Client: The target is an esterase from Lactobacillaceae, with this sequence: MNLLENLGIHQDLVTKDRVELSMPVQAKHLQPYGIVHGGINTVLAETAASLGANANVAPGRIAVGVNVTTQHLQAIREGVIFVVATPDHVGRTLQTWQARLLVNDRLTATATITLMNVPAPTNNHKH
The starting design is a 78-residue minibinder: SPFEFSEERVRRLGDDEEALLQYFVSRLRHQLAGGRDEAIKRALKLMLRTVPPERAKTYLQKNLGEKAAAKIYQIAGQ

In silico complex, binder last:
Amino acid sequence: MNLLENLGIHQDLVTKDRVELSMPVQAKHLQPYGIVHGGINTVLAETAASLGANANVAPGRIAVGVNVTTQHLQAIREGVIFVVATPDHVGRTLQTWQARLLVNDRLTATATITLMNVPAPTNNHKH
Amino acid sequence: SPFEFSEERVRRLGDDEEALLQYFVSRLRHQLAGGRDEAIKRALKLMLRTVPPERAKTYLQKNLGEKAAAKIYQIAGQ
Repeated sequence: MNLLENLGIHQDLVTKDRVELSMPVQAKHLQPYGIVHGGINTVLAETAASLGANANVAPGRIAVGVNVTTQHLQAIREGVIFVVATPDHVGRTLQTWQARLLVNDRLTATATITLMNVPAPTNNHKH
Repeated sequence: SPFEFSEERVRRLGDDEEALLQYFVSRLRHQLAGGRDEAIKRALKLMLRTVPPERAKTYLQKNLGEKAAAKIYQIAGQ
């Protein structure tokens, strides 16, 4: 079971210029106070940007994360977190993406993600 | 909202059945989470006119689960 499956992240739309995710809030996402850990916002944002960035690379290359800056704007206690990510720049070497996270159509976090397009590893198996 | 349902977007997808199915599921998931019964009714009615009804039902069940799919059909009176 990978991280996305474990967290209950749905990949609703993945294209070169737009990625949408959704994640129903579950008990495993919560801090002891009953609010979603801020790091969940960051995981969602980087996941969305990585999927979009990797849709843009040429065969034999991958996009790898360099930086994620997340602004945690409102506490999340329940509901479904919806994520939309779009690119600001898709270059030969560098990509920058932005993400917005919403619950009940209210903005709860924003993020900027920088990725670098690099050659894919010559050995891609998971063993 | 960046997740608002758009009939113009549906028209732009043309007859690309897989893209249409993905779009409808995405928007119905968002509408269901927000309790938007009138939007659900409108989106499902258009979905059933746009893709084969049996394919729509199977796709909704697989991607949203049986309970959520049944609720969507109940809300829309289908």
How does it sit on the target?

Consultant: Every structure and binding outcome here is predicted by computation rather than measured. The binder lays its N-terminal loop and second helix across a set of target strands. In that loop, Ser1 hydrogen-bonds to target Asp105, Pro2 rests on target Val84, Arg100 and Leu102 with a backbone hydrogen bond to Arg18, and Phe3 lies against target Glu20, Phe82, Val83 and Val84.

On the helix, Ser26 hydrogen-bonds to target Glu20, and Arg27 forms a salt bridge with it, despite sitting near target Arg18. Binder Arg29 lies against target His10, pairs with Asp12 and hydrogen-bonds to Ser22. Binder His30 spans target Phe82 and Asp105, while Ala33 meets target Val80 and Phe82. In the following loop, Arg36 forms a salt bridge with target Asp105.

Client: Call the best design at each point the parent. Does R36Q give better affinity than the parent has?

Consultant: No, predicted affinity is about equal. The neutral glutamine gives up the salt bridge and only grazes target Asp105, while binder Arg29 gains packing against target Asp12. The bridge seems dispensable in this sequence. The starting design remains the parent.

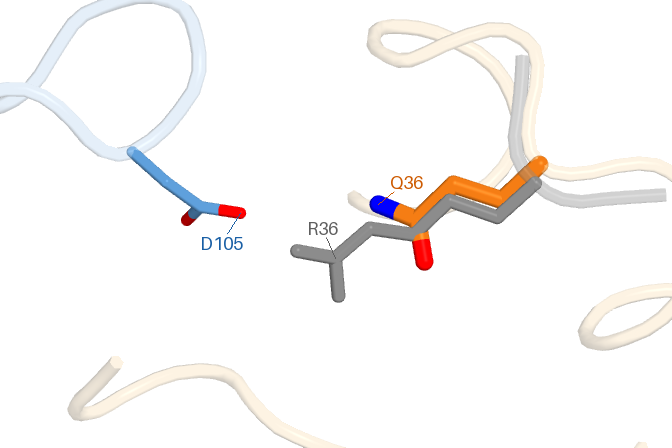
R36Q beside target Asp105, with the old side chain in gray, the new one in orange and the target in blue. These views use one predicted model apiece and draw its polar contacts as dashes; the text counts only contacts that most of the models share.

Client: Is binding lower or higher after L21K?

Consultant: Higher, by prediction. Neither leucine nor lysine at this second-helix position keeps a contact with the target. However, neighboring Gln22 now lies against target Leu13 and hydrogen-bonds to the backbone of Val14, and binder Arg29 gains packing against target Asp12. The benefit looks indirect, perhaps through how the helix settles. L21K is carried forward.

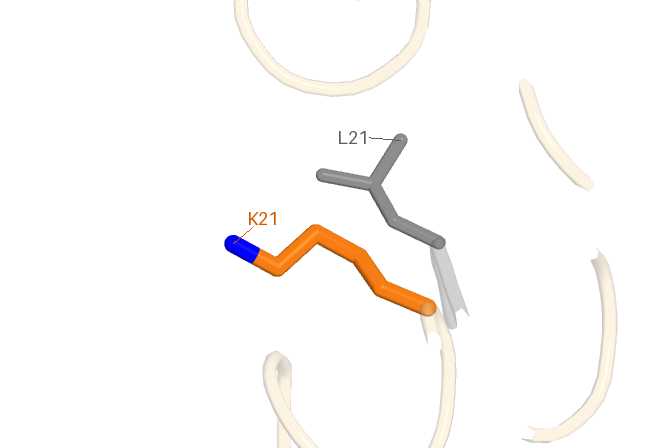
L21K, with no target residue near enough to be drawn.

Client: Compared with that new parent, does the S1T mutant bind better?

Consultant: Yes, modelled binding improves. Threonine keeps the hydrogen bond from the binder's first residue to target Asp105 and adds packing against it. It offers a hydroxyl as serine does, and its extra methyl group plausibly makes the fit closer. S1T joins L21K in the parent.

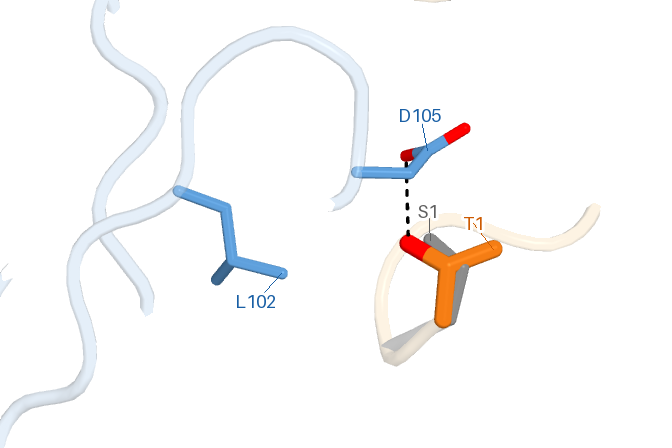
S1T with target Leu102 and Asp105.

Client: In this parent, is binding preserved, improved or reduced following R36Q?

Consultant: Reduced, in the prediction. The loop again loses its salt bridge to target Asp105, and this time glutamine holds no lasting contact. The packing that binder Arg29 gained in the earlier R36Q mutant is already present, so perhaps nothing offsets the loss. A substitution that is neutral in one sequence can be costly in another. Arg36 stays.

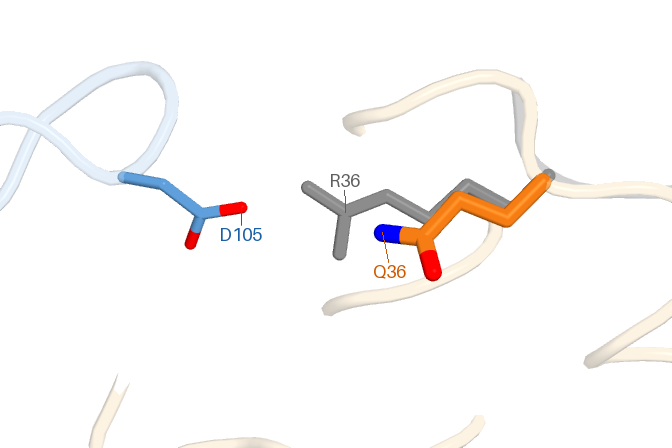
R36Q with target Asp105.

Client: Does V25A give better affinity than the parent has?

Consultant: No, predicted affinity is poorer. Val25, on the second helix, only brushes target Asp12, and alanine loses even that. Binder Gln22 also loses its hydrogen bond to target Val14, and binder Arg29 its packing against Asp12, although binder Arg9 is no longer near the like charge of target Arg18. Valine's bulk may help position its neighbors, and it is retained.

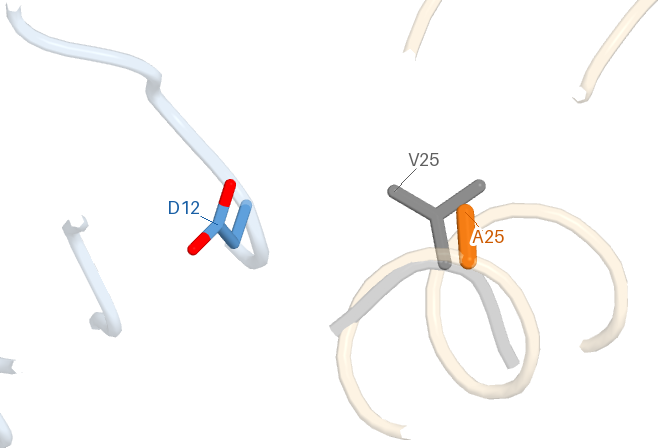
V25A with target Asp12.

Client: Is binding lower or higher after G34A?

Consultant: Much lower, as computed. Neither residue makes a stable target contact from this spot late in the second helix. Binder Gln22 loses its hydrogen bond to target Val14, and binder Arg9 is no longer close to target Arg18, but that hardly explains so large a drop. Glycine may allow a backbone shape or tight fit that alanine cannot. The parent keeps Gly34.

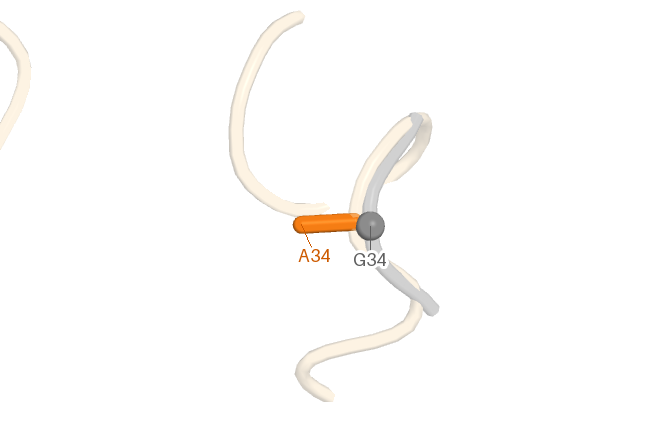
G34A, with no target residue within drawing range.

Client: Set against the parent, does the H30A mutant show improved binding?

Consultant: No, predicted binding declines sharply. From the second helix, His30 rests its ring on target Phe82 and hydrogen-bonds to Asp105. Alanine has neither a ring nor a polar side chain, which probably explains why the mutant cannot be placed reliably on the target. His30 stays.

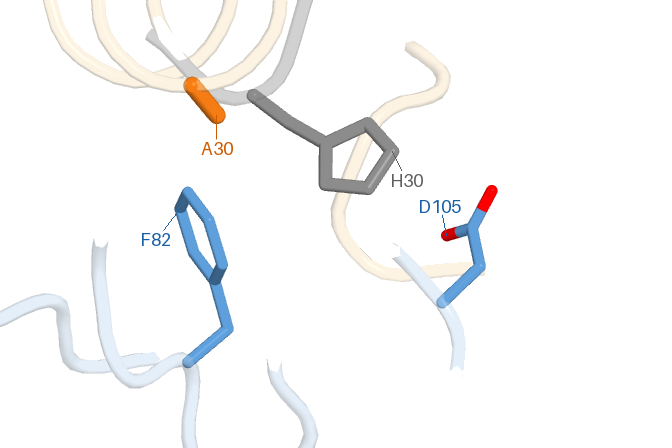
H30A with target Phe82 and Asp105.

Client: Is binding preserved, improved or reduced following R29E?

Consultant: Greatly reduced, by prediction. Arg29 reaches from the second helix to target His10, Asp12 and Ser22. Glutamate would put a negative charge where arginine pairs with Asp12, likely turning attraction into repulsion. No dependable bound arrangement emerges, and the parent is unchanged.

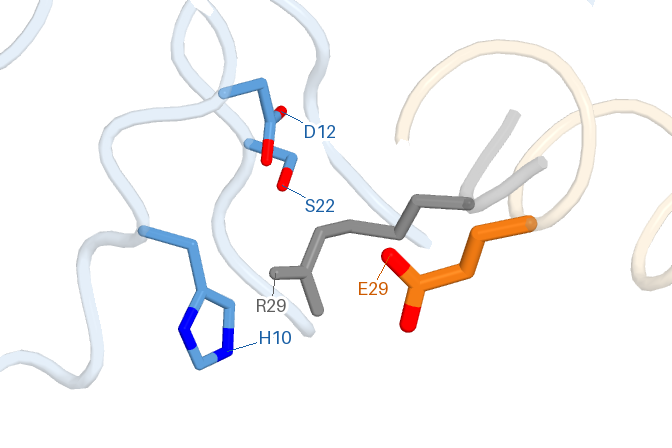
R29E with target His10, Asp12 and Ser22.

Client: Does R9E give the binder better affinity than the parent has?

Consultant: Yes, far better predicted affinity. Arg9, on the binder's first helix, holds a positive charge close to target Arg18. Glutamate removes that pairing of like charges without forming any persistent contact of its own. The gain therefore probably comes from relieved repulsion, perhaps with some longer-range attraction. R9E is carried forward with S1T and L21K.

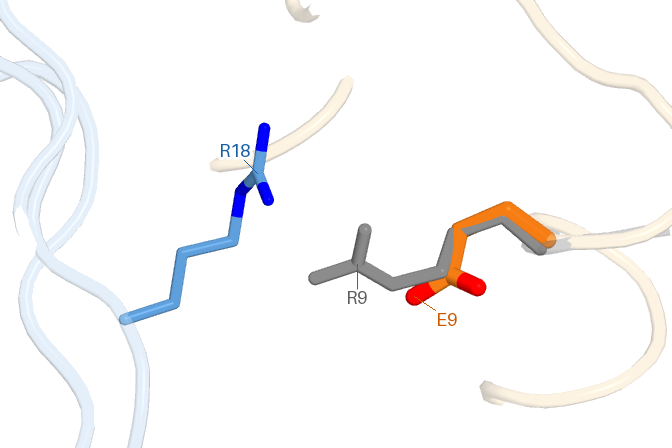
R9E with target Arg18.

Client: Is binding lower or higher after Q22M?

Consultant: Far lower, as modelled. Gln22, on the second helix, lies against target Leu13 and hydrogen-bonds to the backbone of Val14. Methionine is similar in length but has no amide, and it merely skims target Asp12, Leu13 and Val14. This strand seems to call for a hydrogen-bonding partner, and Gln22 stays.

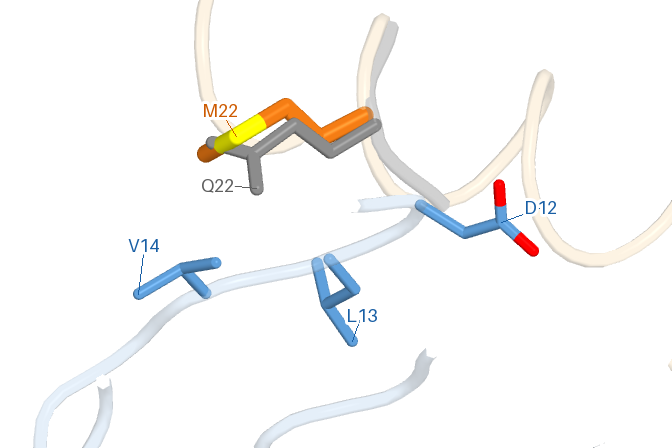
Q22M with target Asp12, Leu13 and Val14.

Client: Relative to the parent, does binding improve in the F3N mutant?

Consultant: No, computed binding falls steeply. In the N-terminal loop, Phe3 covers a largely nonpolar patch made of target Phe82, Val83 and Val84, along with Glu20. Small, polar asparagine presumably cannot cover that surface, and the mutant has no trustworthy placement. The substitution is dropped.

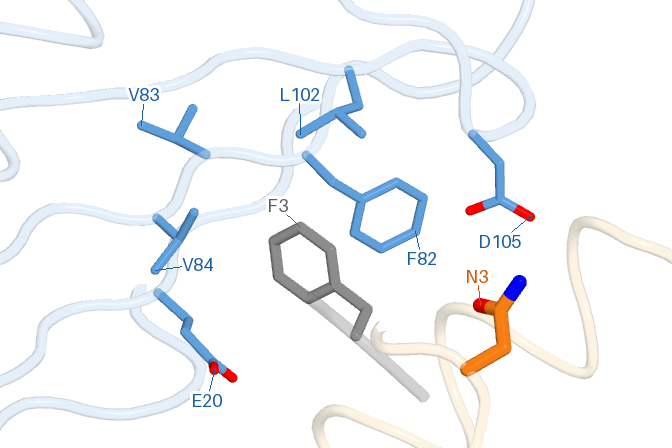
F3N laid onto the parent's pose, with target Glu20, Phe82, Val83, Val84, Leu102 and Asp105.

Client: Is binding preserved, improved or reduced following H30W?

Consultant: Heavily reduced, in the prediction. Tryptophan is aromatic and can donate a hydrogen bond, yet the binder's position becomes uncertain. Since alanine also fares badly here, histidine's compact polar ring seems to be what fits between target Phe82 and Asp105. The parent keeps His30.

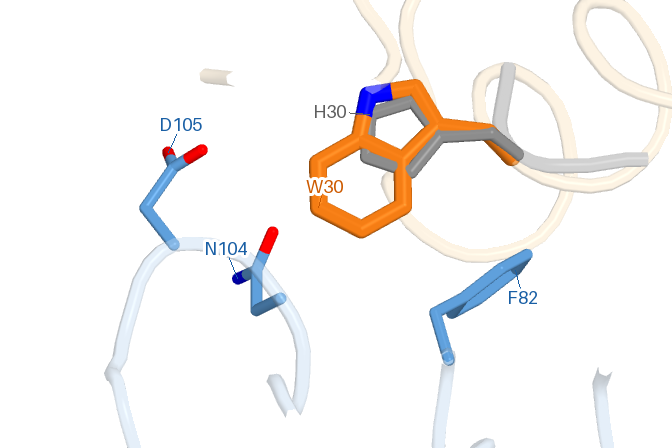
H30W with target Phe82, Asn104 and Asp105.

Client: Does F3Y give better affinity than the parent has?

Consultant: No, expected affinity is much poorer. Tyrosine adds only a hydroxyl to the ring that lies against target Glu20, Phe82, Val83 and Val84, but no convincing complex results. The patch may lack room for that group, or bury it without a hydrogen-bonding partner. Phe3 stays.

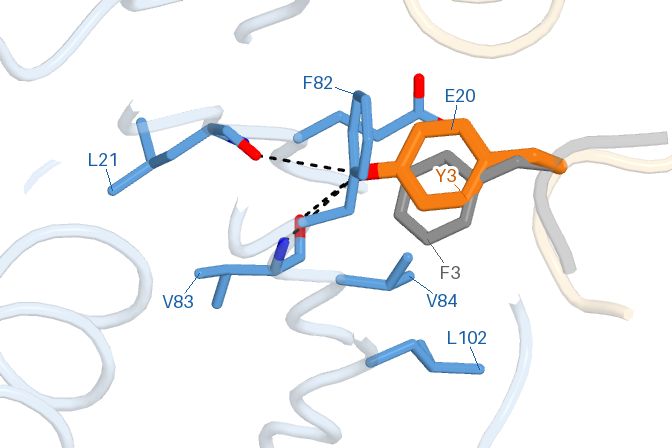
F3Y with target Glu20, Leu21, Phe82, Val83, Val84 and Leu102.

Client: Is binding lower or higher after R29N?

Consultant: Lower, by prediction. Asparagine hydrogen-bonds to target Asp12 and Ser22 and touches Phe82, but gives up the salt bridge and the packing against His10 and Asp12. Elsewhere, binder Val25 settles against target Asp12 and binder Asn63 gains a backbone hydrogen bond to target His10, while binder Tyr23 loses the contact it has with target Leu13 in the parent. Neutral hydrogen bonds apparently replace only part of what arginine's charge and reach provide. Arg29 is retained.

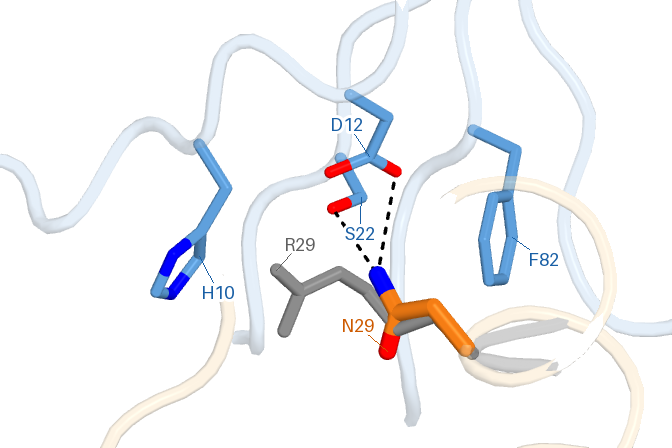
R29N with target His10, Asp12, Ser22 and Phe82.

Client: Compared with the parent, does the F3L mutant bind better?

Consultant: No, modelled binding declines a great deal. Leucine is hydrophobic, but it is branched and smaller than phenylalanine, and the binder finds no clear seat. Nonpolar character alone seems insufficient for the patch around target Phe82 and Val84. The parent stands.

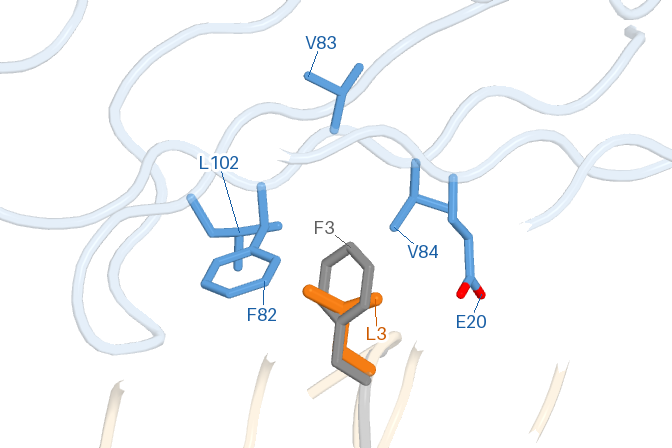
F3L with target Glu20, Phe82, Val83, Val84 and Leu102.

Client: Is binding preserved, improved or reduced following F3M?

Consultant: Strongly reduced, as computed. Methionine can adapt to many nonpolar sites, yet this complex is too uncertain to assign contacts. A flexible chain probably cannot reproduce the broad, rigid face that phenylalanine presents to the target strands. Phe3 is kept.

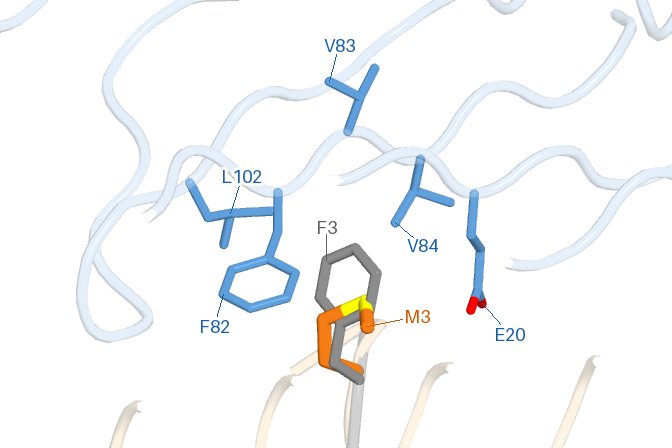
F3M beside target Glu20, Phe82, Val83, Val84 and Leu102.

Client: Does F3H give better affinity than the parent has?

Consultant: No, predicted affinity is far poorer. Histidine supplies a flat ring, but a smaller and more polar one, and the binding arrangement is left unresolved. The patch around target Val84 appears to need size and hydrophobicity as well as flatness. The parent is unchanged.

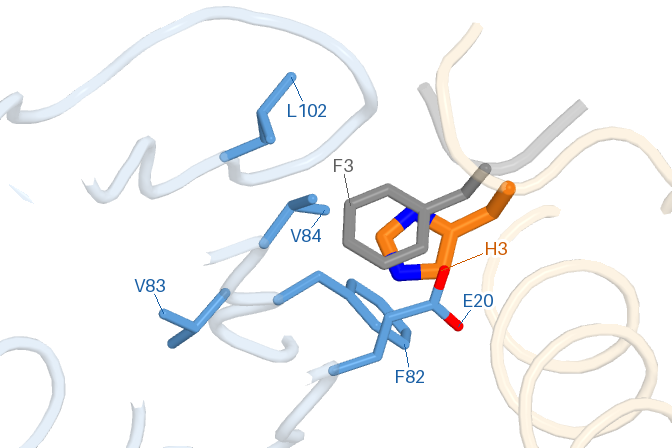
F3H with target Glu20, Phe82, Val83, Val84 and Leu102.

Client: Is binding lower or higher after F3K?

Consultant: Much lower, in the prediction. Lysine could in principle pair with target Glu20, but no reliable complex appears. Losing the ring and bringing a charge against target Phe82 and Val84 likely costs more than such a pairing could return. Phe3 remains.

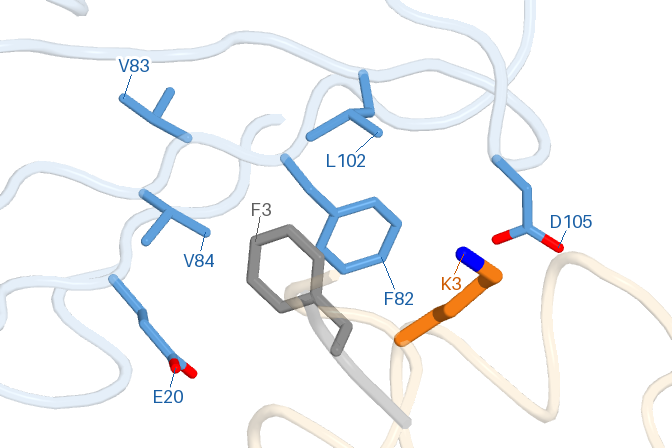
F3K with target Glu20, Phe82, Val83, Val84, Leu102 and Asp105.

Client: Against the parent, does the Q22K mutant show improved binding?

Consultant: No, predicted binding drops markedly. Lysine only grazes target Asp12 and forms no salt bridge. Glutamine's contacts with target Leu13 and the Val14 backbone disappear, and binder Tyr23 also comes off Leu13. As with methionine, a long side chain seems to be no substitute for the amide. Gln22 stays.

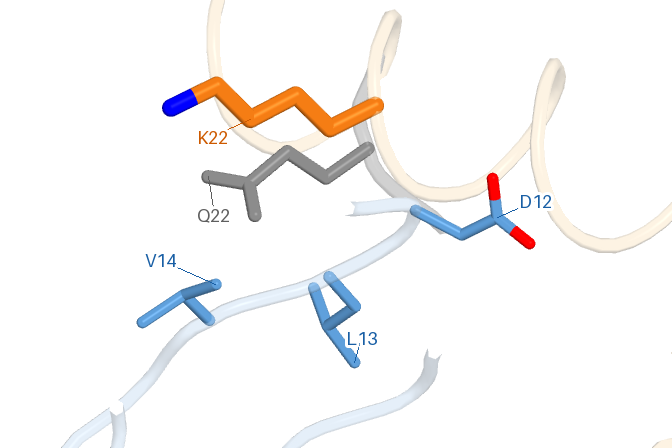
Q22K with target Asp12, Leu13 and Val14.

Client: Which design ranks best overall?

Consultant: The one carrying S1T, R9E and L21K. Its predicted binding is far better than the starting design's, and its interface is modelled with confidence. Its sequence is: TPFEFSEEEVRRLGDDEEALKQYFVSRLRHQLAGGRDEAIKRALKLMLRTVPPERAKTYLQKNLGEKAAAKIYQIAGQ

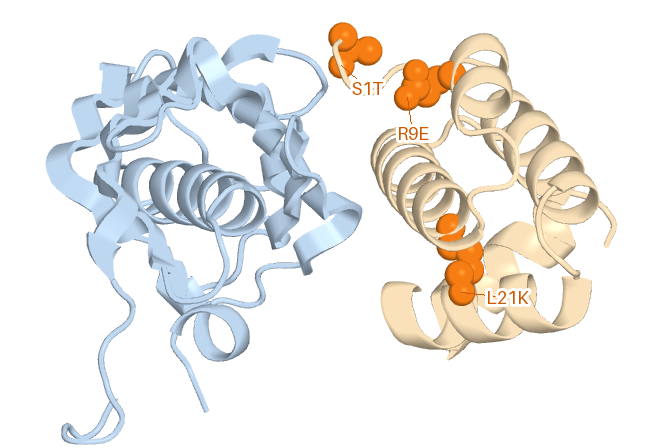
The whole final complex, with the target in pale blue, the binder in pale orange and the side chains changed by S1T, R9E and L21K as orange spheres.

Client: What does this target want from a binder?

Consultant: The predictions favor a closely fitted nonpolar center with specific polar contacts around it. At binder position 3 they favor phenylalanine, lying on target Phe82, Val83 and Val84. Aliphatic, polar and charged replacements all rank far lower, as does even tyrosine. Position 30 is best served by histidine, which links target Phe82 and Asp105, while both a much smaller and a much larger side chain fare badly.

Around that center, they favor arginine at binder position 29 to pair with target Asp12, and glutamine at 22 to hydrogen-bond to the backbone of target Val14. Target Asp105 is well matched by threonine at binder position 1 and by arginine at 36, though that arginine's value depends on the surrounding sequence. Binder Pro2, Tyr23, Ser26, Arg27 and Ala33 also line the interface, but no mutant tests them.

Positions with little or no direct contact count too. The predictions prefer glutamate at 9, lysine at 21, valine at 25 and glycine at 34. They argue against a positive charge at 9 near target Arg18, a negative charge at 29 facing target Asp12, and trading the hydrogen-bonding amide at 22 for a side chain that merely reaches as far.